An arginine, flanked on its helix by a tyrosine, marks this site on a bacterial nuclear transport factor 2 family protein. The binder is an 83-residue minibinder. All structures and effects on binding here come from a prediction model, with none measured in a laboratory.

Target sequence: MASAVDLWHQCVENASLNPEMMTEDVVFHSPYVYTPIKGKINVSRYLEAAGMVFLNSNFRYIEEIIGDKQACLVFEVTINDLYVNGVDYLIWNDQQKLTEIRVFIRPFEALNEIKKFMVKYL

Starting binder: GRKRRARERANRLLARYRQSTDPDEKVDIRFDLWLIFIQLQTTGAQYRRFLSLMRELGAAGNDPGRVDAAARALEEWFAEALA

A model of the two together, with the target as the first chain:
């Protein structure tokens, strides 16, 4: 059984999401709003749009802290000449399927710029 | 309930969009409308129509006739999706 982290890395490397790596009731917490996105279909739609913005440049993970059923994957990327630093926080179940995804991003200026590009792919 | 509040919020965002000439505010509003949308269960046809209407809203710029037409269509879309 492939690990959730390995599957996530494959999706990022290929810029191609595999919805079967998530549970039907997966929850995604965006860095923009309190209210999470729920369900495999809508989380996939969000992650595909995000991939178009983040994965067409020099995206890379710079540090990874991997626990038993959770991981923090620290990334850097440059979007429109702005430095972006963030964390993909992943939680999975005993079947190695993602149940929760949270994304944290700094600095604040980066969040505003990312929004401009996200609306093009939504 | 939650559906009524979501529809009311979408309508307020679209009303503000009609009044705005600030491109940054317009981006914020379009993103917020999408965040309401992405939390709904929709058919494939509803999904495609929403994206088309959002693209037209963005492409309208400050043209008041095009903005008004796209905003009315989106108000109708949210009314149907949140019925």
């Amino acid at each position: 059984m492939a690990s959730a982290v390995d599957l996530w890395h494959q999706c990022v490397e290929n810029a191609s999401l595999n919805p079967e790596m998530m549970t039907e009731d997966v929850v995604f917490h965006s860095p923009y709003v309190y209210t999470p996105i729920k369900g495999k279909i809508n989380v996939s739609r969000y992650l595909e749009a995000a991939g178009m913005v983040f994965l067409n440049s020099n995206f890379r993970y710079i540090e990874e802290i991997i626990g038993d059923k959770q991981a923090c994957l620290v990334f850097e990327v440059t979007i429109n000449d702005l430095y972006v630093n963030g964390v993909d926080y992943l939680i999975w179940n005993d079947q190695q399927k993602l149940t929760e995804i949270r994304v944290f991003i700094r600095p604040f200026e980066a969040l505003n710029e990312i929004k401009k590009f996200m609306v093009k792919y939504l | 309930g939650r559906k009524r509040r979501a529809r009311e919020r979408a309508n307020r965002l679209l009303a503000r969009y009609r009044q705005s000439t600030d491109p940054d505010e317009k981006v914020d509003i379009r993103f917020d409308l999408w965040l309401i949308f992405i939390q709904l269960q929709t058919t494939g046809a509803q999904y495609r129509r929403f994206l088309s209407l959002m693209r037209e809203l963005g492409a309208a710029g400050n043209d008041p006739g095009r903005v008004d037409a796209a905003a009315r269509a989106l108000e109708e879309w949210f009314a149907e999706a949140l019925a």

The arginine is target R45. At the start, binder helix 2 lays V27, F31, W34, L35, I38 and Q39 along the target, while its D24 and D28 form salt bridges with target K116 and K115. The following loop hydrogen-bonds to target N42 and R45, and Y47 of helix 3 rests against R45. Each step mutates the template, meaning the best design so far.

Step 1 is F31T, in helix 2. With it in place, predicted binding falls sharply. Binder F31 sits among target Y32, K115, M118, V119 and L122, and with threonine the model cannot place the binder reliably. A small polar side chain probably cannot cover the surface that the ring spans.

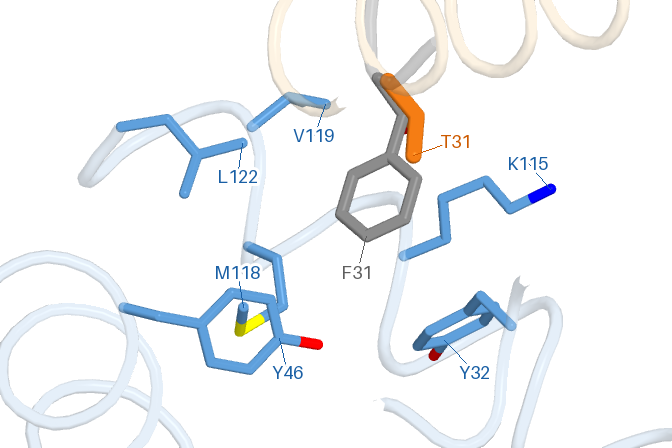
F31T superposed on the template's pose near target Y32, Y46, K115, M118, V119 and L122, with the old side chain gray, the new one orange and target residues blue. Here and below, any dashes link polar atoms that lie close in one sampled model; a bond that most other predictions lack is treated as absent in the text.

Step 2 compares L40F with the template; the computed outcome is positive for binding. This loop residue hydrogen-bonds to target N42 through its backbone both before and after, so the contacts do not explain the gain. L40F is carried forward.

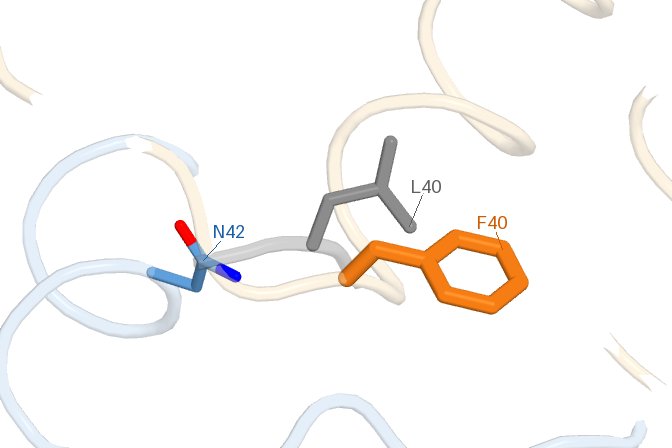
L40F beside target N42.

In step 3, the G44W variant is predicted to engage the target about as strongly as the template does. Glycine and tryptophan alike only graze target R45 from helix 3, and binder V27 loses its packing on target K115. The added bulk finds no firm contact, and G44 stays.

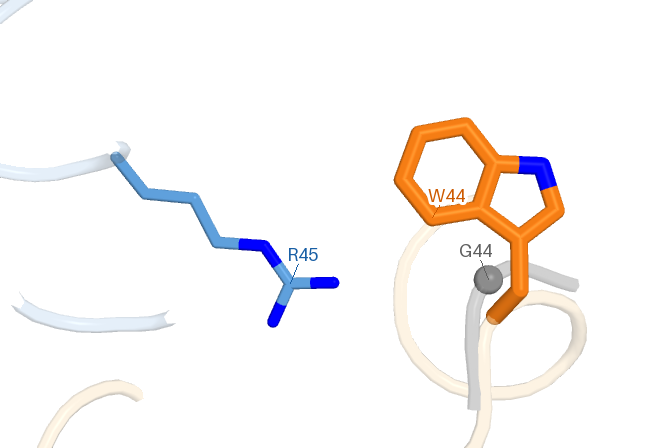
G44W beside target R45.

Step 4 puts Q39S in place, and modelled binding falls steeply. At the end of helix 2, glutamine lies against target T35, whereas serine gives up that contact and only brushes target N42. Serine seems too short to reach this target loop.

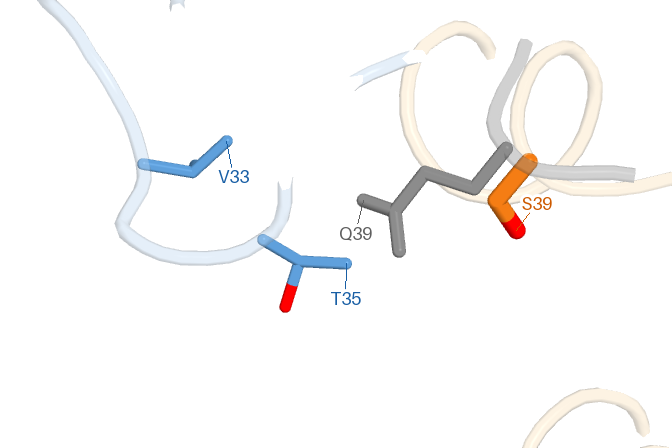
Q39S with target V33 and T35.

Step 5 compares Y47W with the template; the computed outcome is negative for binding. Tryptophan still leans on target R45, but the hydrogen bond from binder T42 to R45 disappears, as does the salt bridge from binder D24 to target K116. The larger ring may shift how the binder sits.

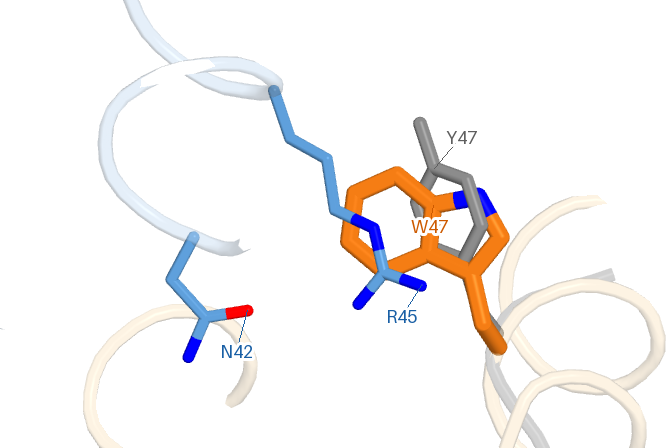
Y47W with target N42 and R45.

In step 6, the L35K variant is expected to engage the target far less strongly than the template does. Leucine on helix 2 meets target V33, and the lysine variant has no dependable bound arrangement. The likely cost is a charge placed against a nonpolar side chain, where it would be poorly solvated.

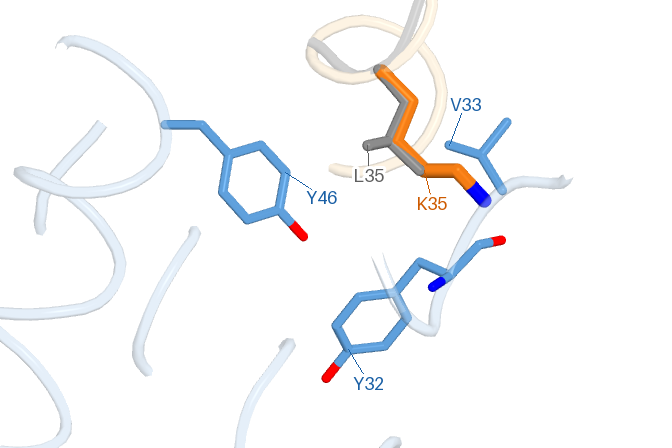
L35K superposed on the template's pose, with target Y32, V33 and Y46.

Step 7 is Q41D, in the binder's loop. With it in place, predicted binding rises. Glutamine skims target K38 and N42, while aspartate skims only N42; elsewhere, binder W34 gains packing on target M118. No salt bridge to K38 appears, so the benefit may be indirect, perhaps through the shape of the loop. Q41D joins the template.

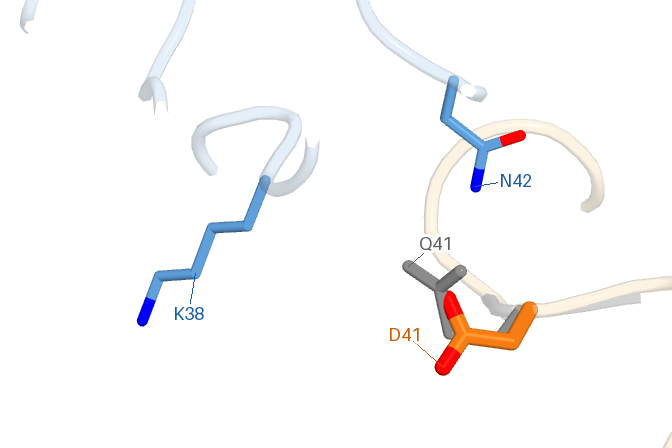
Q41D with target K38 and N42.

Step 8 sets Q39R against the template; the computed effect on binding is negative. Arginine keeps the contact that glutamine makes with target T35, but binder R30 comes away from target V119. Reach alone appears insufficient here, and the charge or bulk of arginine may be a poor fit.

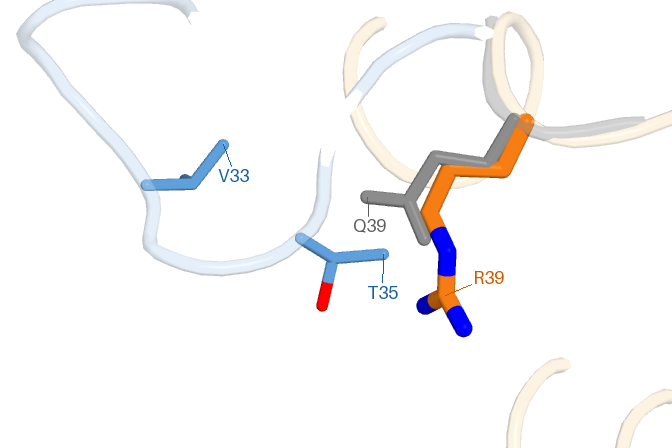
Q39R with target V33 and T35.

In step 9, the I38H variant is predicted to engage the target much more weakly than the template does. I38, on helix 2, nestles against target I37, N42 and R45, and its backbone hydrogen-bonds to N42. With histidine the model settles on no trustworthy complex, suggesting that a flat polar ring cannot replace the branched hydrocarbon.

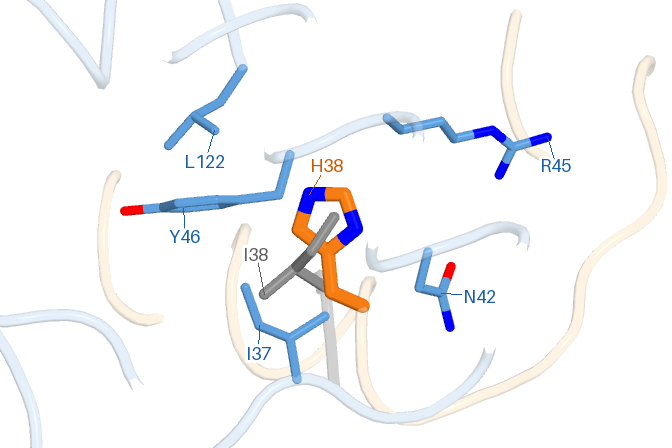
I38H among target I37, N42, R45, Y46 and L122.

Step 10 puts M54L into helix 3, and modelled binding rises. Methionine has no lasting contact with the target, and leucine just reaches target L122. More changes around it: binder L35 now packs against target Y46, binder R55 against L122, and the backbone of binder T43 hydrogen-bonds to target R45. Leucine may help seat both helices against the site. M54L is kept.

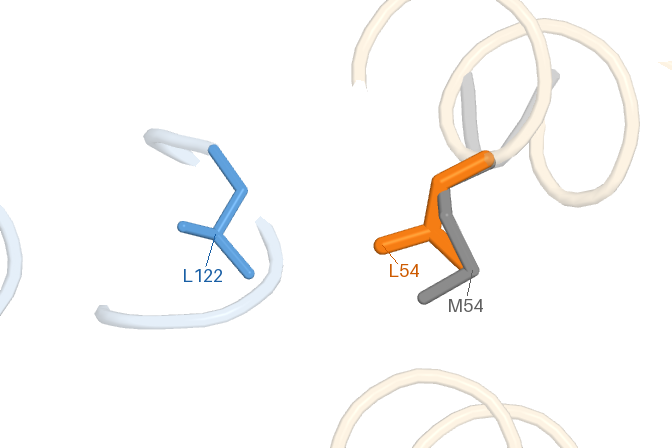
M54L beside target L122.

Step 11 compares Q39M with the template; the computed outcome is flat for binding. In this template, glutamine makes only glancing contact with target T35 and N42, while methionine lies fully against T35. Taken with serine and arginine, this suggests that a long, uncharged side chain suits the position and that the amide is dispensable. Q39 stays.

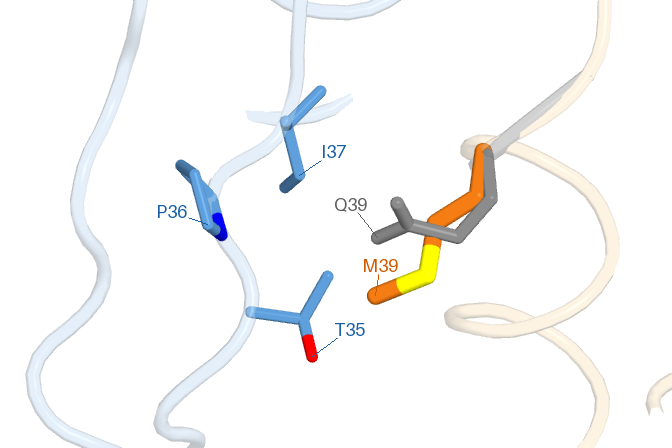
Q39M with target T35, P36 and I37.

In step 12, the R55K variant is expected to engage the target about as strongly as the template does. From helix 3, arginine rests on target L122 and hydrogen-bonds to its backbone, whereas lysine scarcely meets it. Those interactions apparently add little, and the template keeps R55.

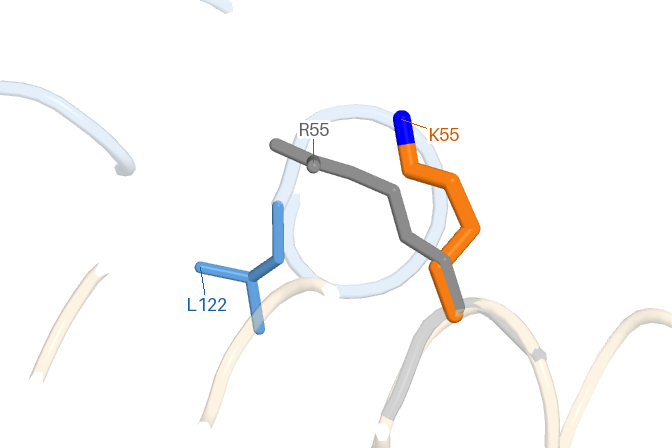
R55K beside target L122.

Step 13 is W34V, in helix 2. With it in place, predicted binding drops a long way. Tryptophan spreads across target Y46, A49, M118 and L122, and the valine variant cannot be positioned with any certainty. Valine is also nonpolar, so the breadth of the indole ring is probably what matters, letting it bridge separate stretches of the target.

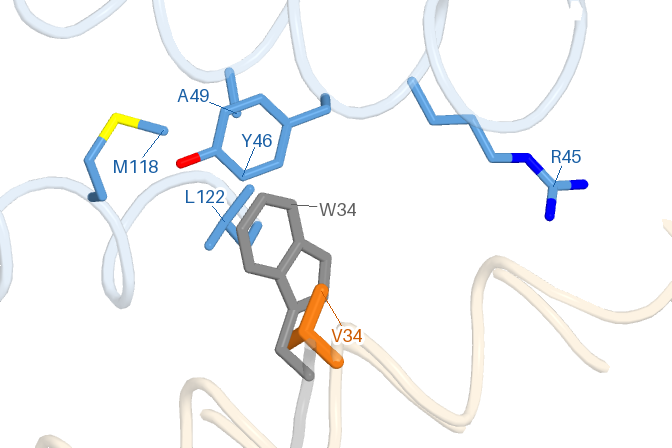
W34V among target R45, Y46, A49, M118 and L122.

Step 14 sets F37V against the template; the computed effect on binding is positive. Phenylalanine on helix 2 only brushes target R45, and valine makes no consistent contact at all. Removing a bulky ring from the rim might relieve crowding, but the contacts leave the gain unexplained. F37V is carried forward.

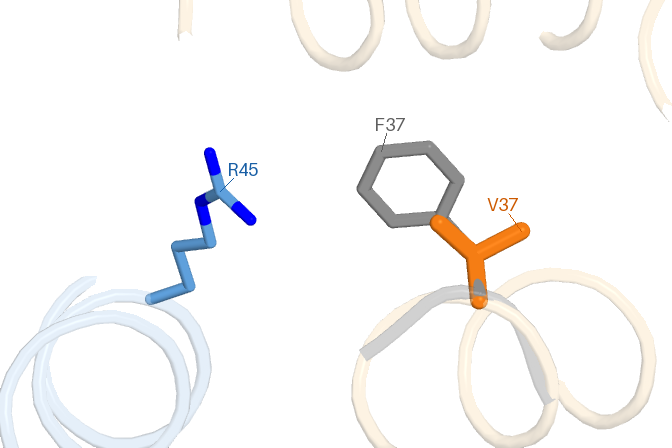
F37V beside target R45.

In step 15, the D24Y variant is predicted to engage the target about as well as the template does. Tyrosine gives up the salt bridge from helix 2 to target K116 and finds no steady partner, and binder V27 also loses touch with K116. This charge pair seems to contribute little, as is common for salt bridges open to water. D24 stays.

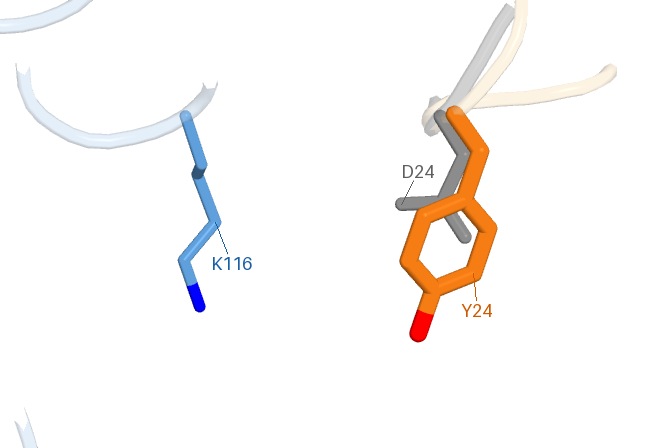
D24Y beside target K116.

Step 16 puts Y47E in place, and modelled binding falls sharply. Glutamate still lies against target R45 and even adds a salt bridge to it. However, R45 loses the packing of binder I38 and the backbone hydrogen bond from binder T42, and binder R55 parts from target L122. The new charge pair may draw R45 out of an arrangement that serves the interface better.

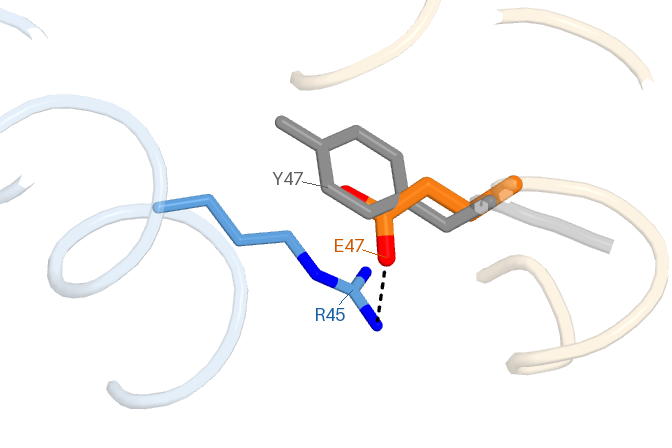
Y47E beside target R45.

Step 17 compares Y47Q with the template; the computed outcome is negative for binding. Glutamine, like tyrosine, rests against target R45, so the contacts alone do not account for the loss. Since tryptophan and glutamate also fall short, a plausible reading is that a ring of tyrosine's size gives the arginine the best surface to lie on.

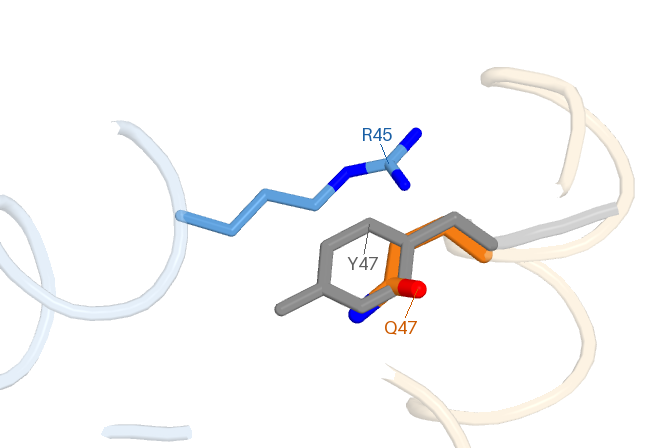
Y47Q beside target R45.

The best design of the series carries F37V, L40F, Q41D and M54L. Its predicted binding ranks far above that of the start, and its interface is modelled with confidence.

Final binder: GRKRRARERANRLLARYRQSTDPDEKVDIRFDLWLIVIQFDTTGAQYRRFLSLLRELGAAGNDPGRVDAAARALEEWFAEALA

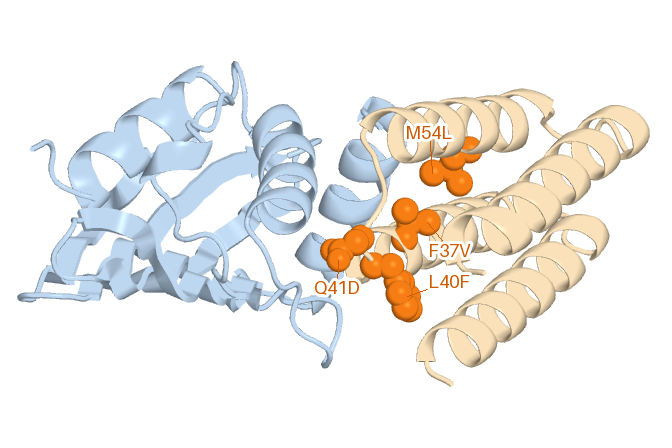
The whole final complex, with the target pale blue, the binder pale orange and the side chains that differ from the start as orange spheres.

For this target, the predictions favor a helix with a broad nonpolar face. It needs large aromatic side chains at binder positions 31 and 34, with F31 over target Y32, K115, M118 and V119, and W34 over target Y46, A49, M118 and L122. Aliphatic side chains suit positions 35 and 38, with L35 against target V33 and Y46, and I38 against target I37, N42, R45 and Y46. Beside this core, the predictions prefer a long neutral residue at binder position 39, near target T35, and tyrosine at 47, against target R45.

Around the edges, the model favors binder V37, F40, D41 and L54, although their side chains make little direct contact, and it tolerates the mutations tried at 24, 44 and 55. The changes it argues against are shrinking the core aromatics, putting polar or charged groups on the nonpolar face, using a short or positively charged residue at 39, and replacing Y47, even for a salt bridge to target R45.